The binder covered a mostly helical surface of RuvC, the bacterial crossover junction endodeoxyribonuclease. Valine, methionine and isoleucine side chains formed a nonpolar patch, bordered by lysines, arginines and a loop with exposed backbone.

Target sequence: MLVLGVDPGSNVTGYGLVEKKNHQLTCVHFGLIKPPAKAPFYQRIYHIFRGIEDIMAHYGPGEMAIEDIFYAKNVKSSLKLGHARGAILVAAAHRGIGVFEYSPLEIKKSVVGYGRAAKEQVRTMVRVILKLKEEPALDASDALAVAVCHLNWSRFATLTANPRHEGSRK

The starting design was an 84-residue minibinder that met this surface with its first and third helices.

Starting sequence: SEQEEKDTKIWLEVMKEELKEAKKVLEKFKNTKDRELYNELVYLYEEYQKVYERAKKTKSIEDAREFVDLMFEANAVEALLEAQ

This is the structural model for those sequences.
């Protein structure tokens, strides 16, 4: 199963593609979407939408995993983050793929084993888990982390019969 | 390399912190009725300890990945306990 993880941001959006095959997690691709800084905000949002849509068209992920907005950021850019996140959600809906949301604590516990992990610990364990040869940019590493979390959580959801992460969170 | 040595220090610290968290999880479920599932969790955390002691000596990334596999398995068992 191929999952697209997304770390939304109005200035930089990170993405990562992780495949689970034969109980092995492998990174297929990762990168950043950087809208032009001087473009009007509505064009920056369109750039994010097109970037995510192009990635989905190229790689064909079956599902998207994204950090929950109530846990992702604490302040100033909340509205701009919400707009960027909205564009990403529309891209997933347009392609008919399911979207699954995770709290920061769930992501950290899944990747590192405990929820109070430092960001550097999460980044390092992403490289260990996915056998990365290079260090991804911070936002791409965060996107890979949510993809790993989803692939592990989907195993937990099957074991516990708990579907609360699929699109039902409102 | 310099990056590999930094990574080794970090994942060894992650293993150490995970073992501290494992102790808290075992205390949380110590009175659970499902003794078989609880004992499975104990077994997995005992395997954690063995892998951690080996990894401190070998500093092998393969030991770090074995630890990750045990961590994923223990998280699944914990989730089953939590659902009860």
């Amino acid at each position: 199963m191929l999952v697209l993880g997304v770390d939304p941001g109005s200035n930089v959006t990170g993405y990562g593609l992780v495949e689970k095959k034969n109980h092995q997690l492998t990174c297929v691709h990762f990168g950043l979407i950087k809208p032009p800084a001087k473009a009007p905000f509505y064009q920056r949002i369109y750039h994010i939408f097109r970037g995510i849509e192009d990635i989905m068209a190229h790689y064909g992920p079956g599902e998207m995993a994204i950090e929950d907005i109530f846990y992702a950021k604490n302040v100033k850019s909340s509205l701009k983050l919400g707009h960027a996140r909205g564009a990403i959600l529309v891209a997933a809906a347009h392609r008919g793929i399911g979207v699954f949301e995770y709290s920061p604590l769930e992501i950290k516990k899944s990747v590192v084993g405990y929820g109070r992990a430092a960001k550097e610990q999460v980044r390092t364990m992403v490289r260990v888990i996915l056998k990365l040869k290079e260090e991804p940019a911070l936002d791409a590493s965060d996107a890979l982390a949510v993809a790993v979390c989803h692939l592990n959580w989907s195993r937990f959801a099957t074991l516990t019969a708990n579907p609360r992460h699929e699109g039902s969170r409102k | 390399s310099e990056q590999e040595e930094k990574d080794t220090k970090i994942w060894l610290e992650v293993m150490k912190e995970e073992l501290k968290e494992a102790k808290k999880v075992l205390e949380k479920f110590k009175n659970t009725k499902d003794r078989e599932l609880y004992n499975e969790l104990v077994y997995l955390y005992e395997e954690y300890q063995k892998v951690y002691e080996r990894a401190k000596k070998t500093k092998s990334i393969e030991d770090a990945r074995e630890f990750v596999d045990l961590m994923f398995e223990a998280n699944a068992v914990e989730a089953l306990l939590e659902a009860q």

Every structure and outcome here was computed rather than measured, with effects on binding judged from predicted complexes.

## Asp7 to Leu, Asn75 to Glu

The first design changed Asp7 to Leu in helix 1 and Asn75 to Glu in helix 3, and it was a far poorer predicted binder. Asp7 had rested against the target's Thr124 and formed a salt bridge with Arg127, while Asn75 had touched the target's Phe156. Leucine cannot form that bridge, but the variant could not be placed reliably, and we cannot blame either substitution alone.

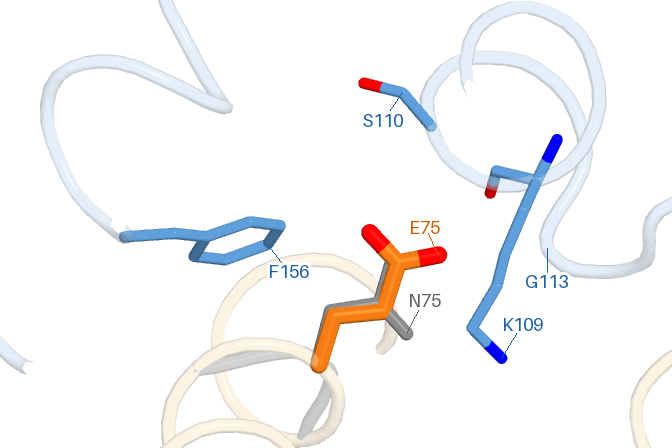
Asn75 to Glu, overlaid on the earlier pose, with the old side chain gray, the new one orange, and target residues Lys109, Ser110, Gly113 and Phe156 blue. The close-ups each come from a single predicted structure, whose polar contacts are dashed; the text follows the consensus of the predictions, so the two can differ.

## Ile10 to Thr

Changing Ile10 to Thr in helix 1 gave a poorer predicted binder than the start. Isoleucine had lain against the target's Glu120, Gln121 and Thr124. The new pose was uncertain, but even polar residues have carbon-rich stretches, which the smaller threonine may have covered less well.

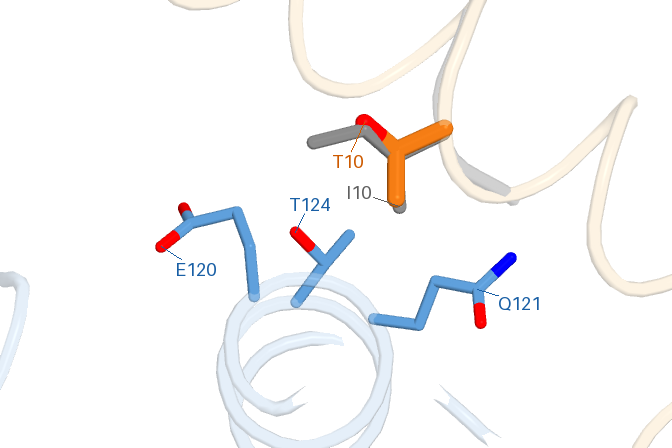
Ile10 to Thr, beside target residues Glu120, Gln121 and Thr124.

## Glu78 to Trp

Glu78 to Trp, in helix 3, also made a poorer predicted binder. The glutamate had formed a salt bridge with the target's Lys109. No dependable pose emerged for the variant, so loss of that charge pair is only a plausible explanation.

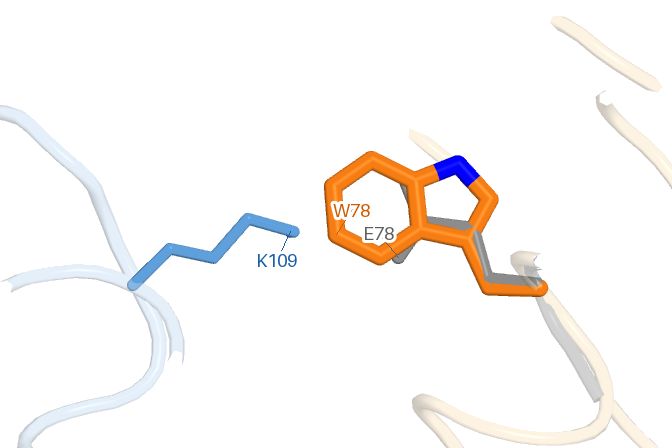
Glu78 to Trp, overlaid on the earlier pose near the target's Lys109.

## Ile61 to Val

With Ile61 to Val in helix 3, the design was a better predicted binder and became the current lead. Both side chains touched the target's Val128, so removing one carbon preserved the nonpolar contact. Farther along, the binder's Ala83 lost contact with the target's Thr160. These contacts did not explain the gain.

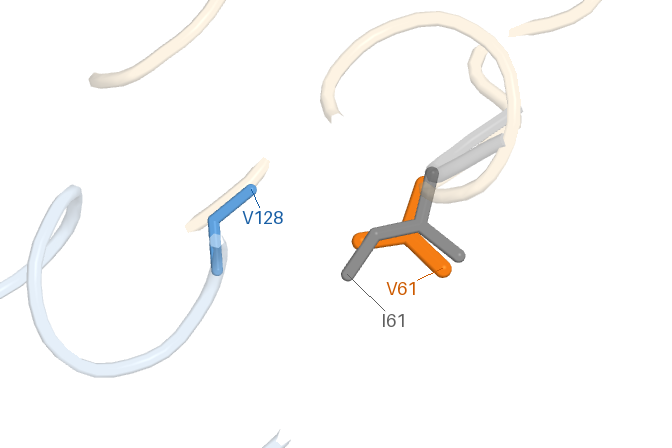
Ile61 to Val, beside the target's Val128.

## Gln3 to Ser, Val14 to Phe

Two helix 1 substitutions, Gln3 to Ser and Val14 to Phe, produced a much poorer predicted binder than the current lead. Gln3 had only grazed the target's Arg127 and Glu135, whereas Val14 had nestled among its Val112, Gln121 and Met125. A phenyl ring may have been too large for that space, though the pose was unresolved and neither change was tried alone.

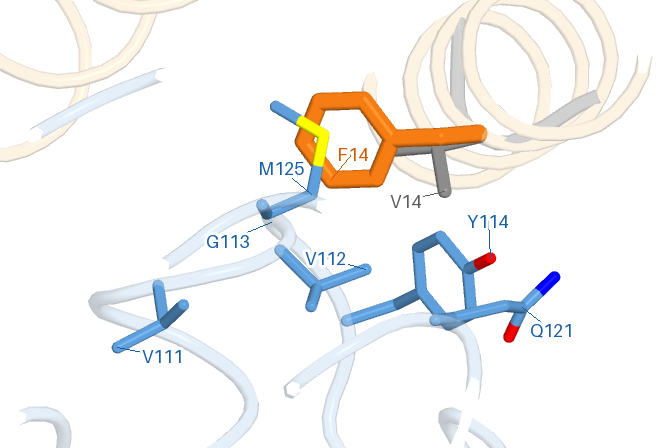
Val14 to Phe, overlaid on the earlier pose among target residues including Val112, Gln121 and Met125.

## Arg65 to Gly

Arg65 to Gly, in helix 3, left a far poorer predicted binder. Arginine had donated a hydrogen bond to the backbone of the target's Val128 and leaned on both Val128 and Lys131. The variant had no trustworthy placement. Glycine removes the whole side chain and tends to destabilize helices, and either effect could have mattered.

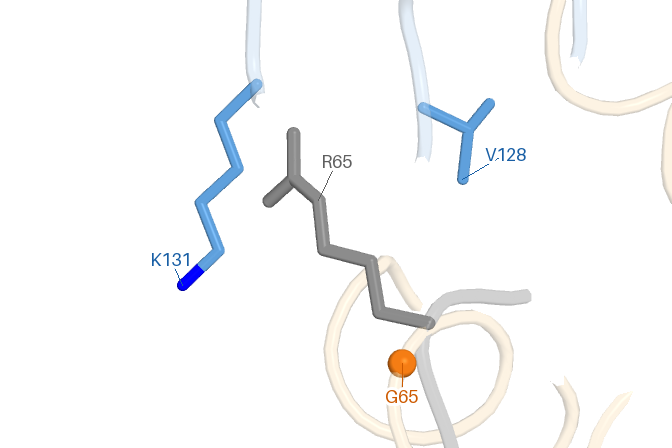
Arg65 to Gly, with target residues Val128 and Lys131.

## Asp7 to Glu, Ala64 to Tyr

Combining Asp7 to Glu in helix 1 with Ala64 to Tyr in helix 3 gave a much poorer predicted binder. Glutamate kept the charge that had paired with the target's Arg127, but on a longer arm. Tyrosine added a large ring where alanine had just brushed the target's Val128. With no reliable pose, a misplaced charge and crowding both remained possible.

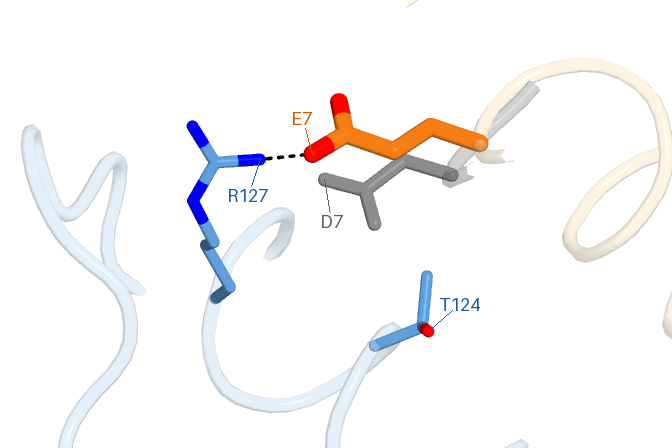
Asp7 to Glu, with target residues Thr124 and Arg127.

## Glu13 to Tyr

The design carrying Glu13 to Tyr in helix 1 was a poorer predicted binder. Glutamate had made marginal contact with the target's Gln121. The variant adopted a different pose, with tyrosine just reaching the target's Arg155, so the loss was hard to trace to any one contact.

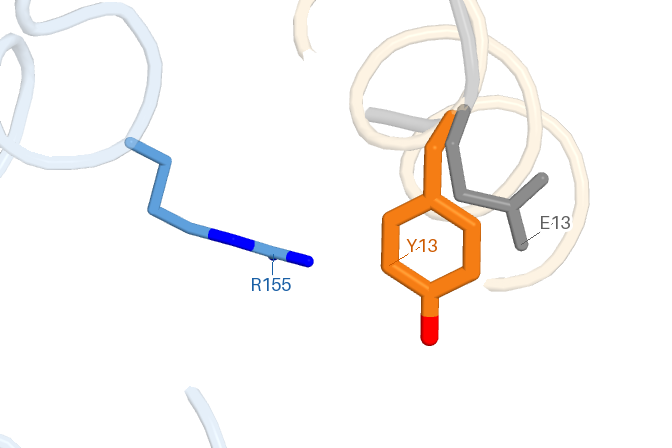
Glu13 to Tyr near the target's Arg155, with the old binder overlaid on the new pose.

## Met71 to Arg

Met71 to Arg, in helix 3, yielded a better predicted binder and joined Val61 in the current lead. Methionine had lain against the target's Val111, Val112 and Gly113. Arginine still lay against the latter two, and it added hydrogen bonds to the backbone of Ser110, Val111 and Val112.

Why might that suit this site? A target helix ends here, and helix ends of this kind leave carbonyl oxygens available to a donor such as arginine. Elsewhere, the binder's Glu18 gained contact with the target's Val112 and Tyr114, while the binder's Phe72 lost contact with the target's Ile129.

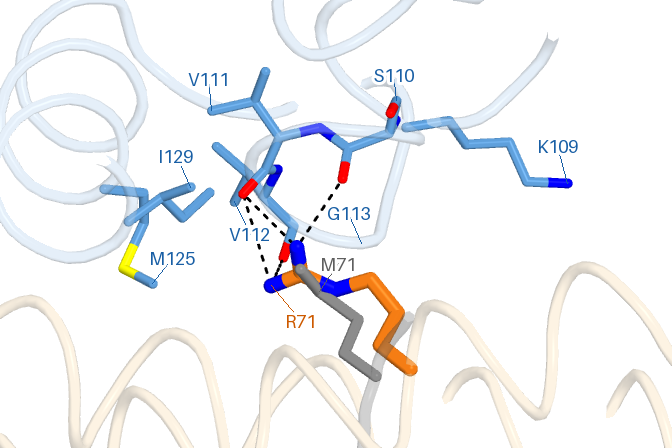
Met71 to Arg, with target residues Lys109 through Gly113, Met125 and Ile129.

## Val77 to Thr

After Val77 to Thr in helix 3, the design was a comparable predicted binder, and the substitution was not kept. Neither side chain touched the target consistently, which fits the result. The binder's Leu80 lost contact with the target's Leu159 at no evident cost.

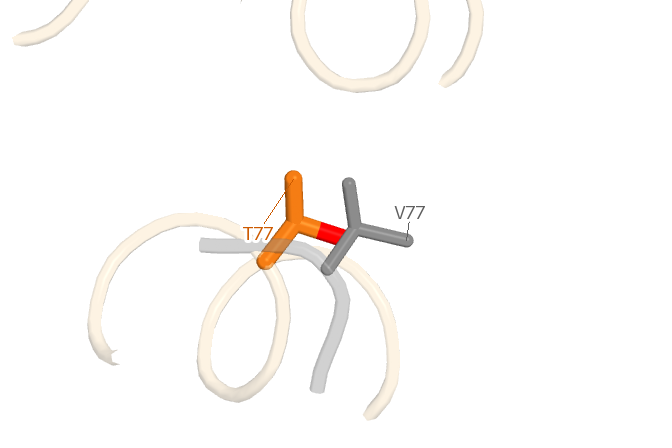
Val77 to Thr, with no target residue near enough to draw.

## Arg71 to Glu, Phe72 to Ile

Changing the helix 3 neighbors Arg71 to Glu and Phe72 to Ile made a far poorer predicted binder. Glutamate cannot donate arginine's hydrogen bonds, and the target's carbonyl oxygens would probably repel it. Isoleucine removed the ring that had touched the target's Asn152. The new pose was uncertain, and both changes may have contributed.

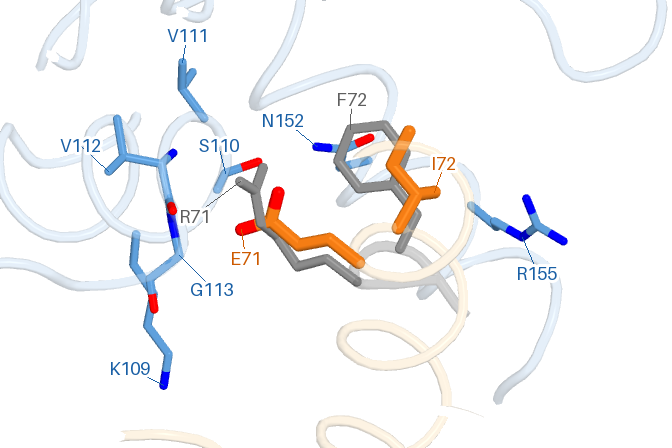
Arg71 to Glu and Phe72 to Ile, with target residues Lys109 through Gly113, Asn152 and Arg155.

## Arg65 to Lys, Leu80 to Phe

Arg65 to Lys with Leu80 to Phe, both in helix 3, gave a much poorer predicted binder. Lysine touched the target's Ile129 but gave up arginine's contacts with Val128 and Lys131, including the backbone hydrogen bond. Phenylalanine met the target's Leu159, as leucine had.

The binder's Val61 also left the target's Val128, and Arg71 lost its hydrogen bond to the target's Val112. Together with the glycine result, this suggested that position 65 needed arginine's reach and shape as well as its charge, although Phe80 could have shared the blame.

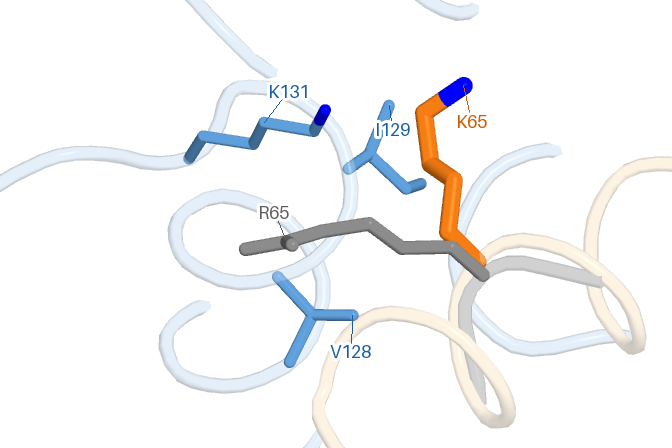
Arg65 to Lys, with target residues Val128, Ile129 and Lys131.

## Trp11 to Gly

Once Trp11 was changed to Gly in helix 1, the design was a far poorer predicted binder. Tryptophan had covered the target's Val128, while glycine scarcely reached its Met125. The binder's Glu18, Arg65 and Leu80 also lost packing against the target's Val112, Val128 and Leu159, respectively. Such scattered losses suggested that the large ring helped seat the whole binder.

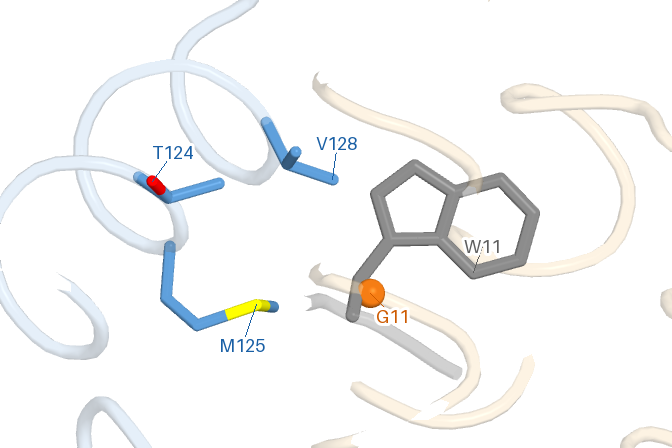
Trp11 to Gly, with target residues Thr124, Met125 and Val128.

## Val68 to Phe

Val68 to Phe, in helix 3, produced a poorer predicted binder. Both residues rested on the target's Ile129, so the extra bulk found no new partner. The ring may have fitted less comfortably, but the contacts alone did not account for the loss.

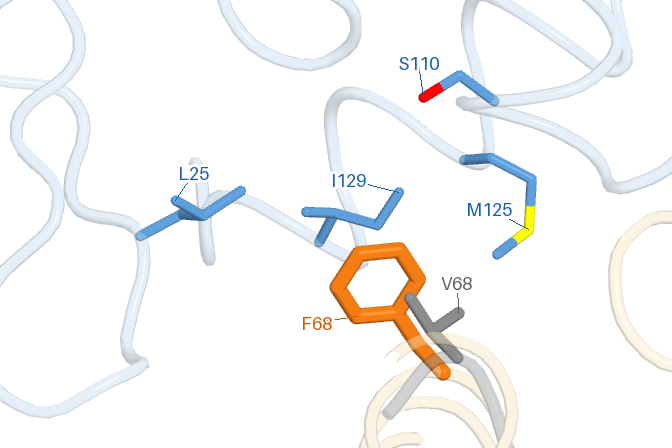
Val68 to Phe, among target residues Leu25, Ser110, Met125 and Ile129.

## Glu21 to Asp

Shortening Glu21 to Asp in helix 1 made neither a better nor a poorer predicted binder, and the current lead stood. Glutamate had touched the target's Tyr114 and formed a salt bridge with Arg116, whereas aspartate only skimmed Tyr114. On the binder, Ala76 replaced Ala79 against the target's Phe156, and Glu18 lost contact with the target's Val112. This salt bridge seemed dispensable.

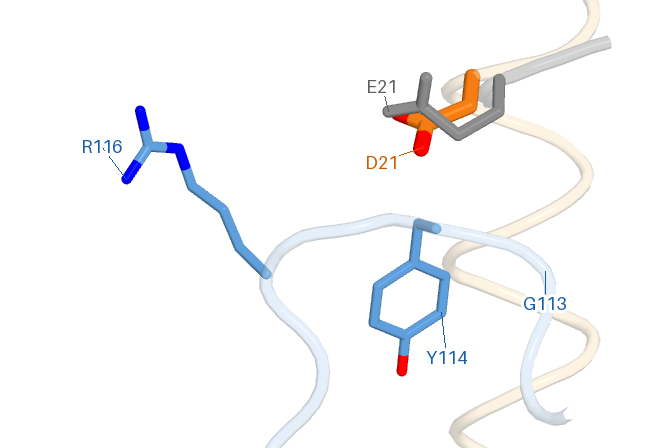
Glu21 to Asp, with target residues Gly113, Tyr114 and Arg116.

## Glu18 to Asn, Phe72 to Trp

Pairing Glu18 to Asn in helix 1 with Phe72 to Trp in helix 3 gave a better predicted binder, and both entered the current lead. Glutamate had lain against the target's Val112, Gly113 and Tyr114. Asparagine kept the Tyr114 contact and hydrogen-bonded to the backbone of Val112.

Phenylalanine had been resting on the target's Asn152. Tryptophan also reached Leu25, Ile129 and Val148, and its ring NH could supply the new hydrogen bond to the backbone of Ser110. Meanwhile, the binder's Arg71 traded its bond to the target's Val112 for one to the Lys109 backbone, and the binder's Asn75 regained the target's Phe156. Fuller packing and better-satisfied backbone groups probably helped, but neither substitution can take the credit alone.

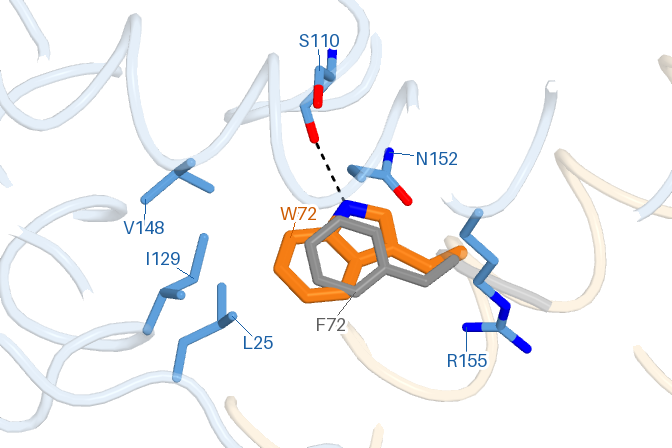
Phe72 to Trp, among target residues Leu25, Ser110, Ile129, Val148, Asn152 and Arg155.

## Gln3 to His, Glu17 to Ile

With Gln3 to His and Glu17 to Ile in helix 1, the design was a similar predicted binder, and neither change was retained. Histidine, like glutamine, hardly reached the target's Arg127 and Glu135. Isoleucine stayed against the target's Tyr114 but lost the salt bridge to Arg116.

The binder's Glu21 let go of both those residues too. In possible compensation, its Lys24 no longer sat near the like-charged Arg116, and its Trp11 gained contact with the target's Thr124.

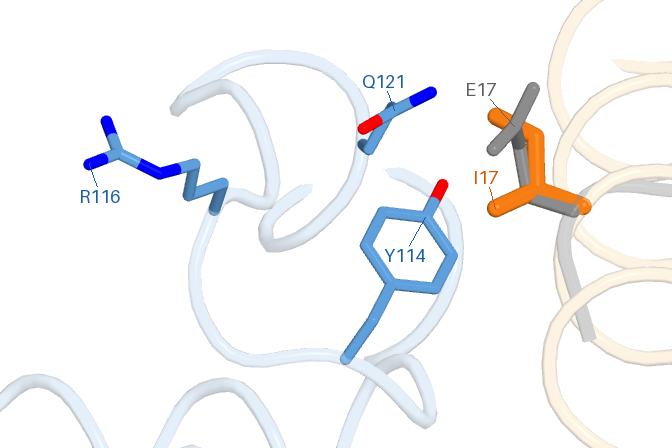
Glu17 to Ile, with target residues Tyr114, Arg116 and Gln121.

## Asn75 to Asp

Asn75 to Asp, in helix 3, left a roughly equivalent predicted binder and was not carried forward. Asparagine had rested on the target's Phe156, while aspartate only brushed it and Lys109. The binder's Arg71 also lost its packing against the target's Val112. A small acidic residue appeared tolerable here.

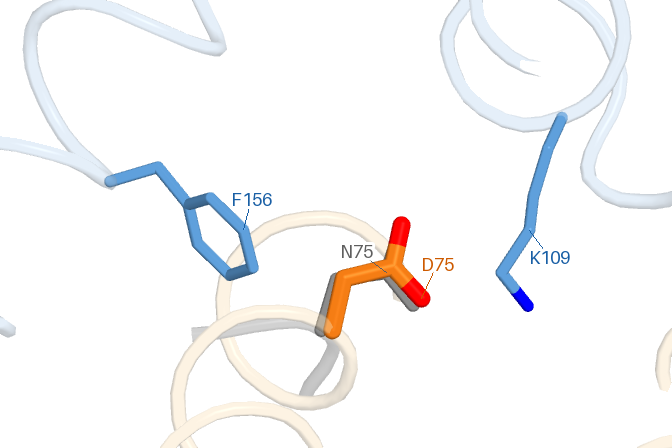
Asn75 to Asp, with target residues Lys109 and Phe156.

## What this surface favored

The best design overall carried Glu18 to Asn, Ile61 to Val, Met71 to Arg and Phe72 to Trp. It was a far better predicted binder than the start, with a confidently modelled interface.

Final sequence: SEQEEKDTKIWLEVMKENLKEAKKVLEKFKNTKDRELYNELVYLYEEYQKVYERAKKTKSVEDAREFVDLRWEANAVEALLEAQ

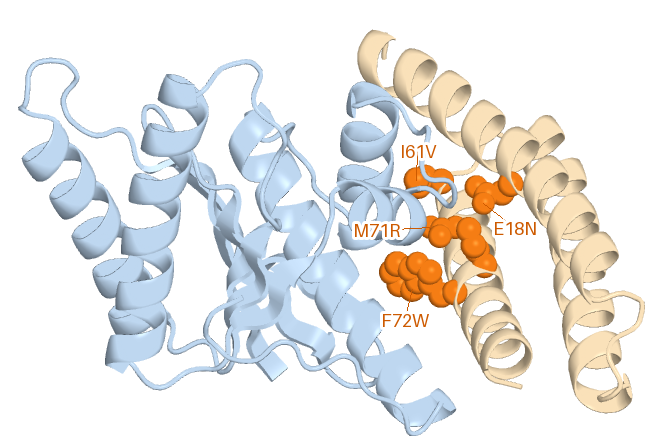
The whole final complex, with the target pale blue, the binder pale orange, and side chains that differ from the start as orange spheres.

So what should we take away? The predictions favored hydrogen bond donors facing the target's backbone. The binder's Arg71 served the stretch from Lys109 to Val112, joined by Asn18 and Trp72, which were tested only together. Its Arg65 did the same job at the target's Val128.

Around those bonds, the predictions favored nonpolar side chains sized to their sites: tryptophan at binder positions 11 and 72, isoleucine at 10, and valine at 14, 61 and 68. They also supported keeping Glu78 opposite the target's Lys109 and, less directly, Asp7 opposite its Arg127. Binder positions 17, 21, 75 and 77 each tolerated a change, and salt bridges to the target's Arg116 looked optional.

The predictions argued against glycine at binder positions 11 and 65, threonine at 10, and the aromatic rings tried at 13, 68 and 78. Paired substitutions also cast doubt on extra bulk at 14 and 64, lysine at 65, and a negative charge at 71.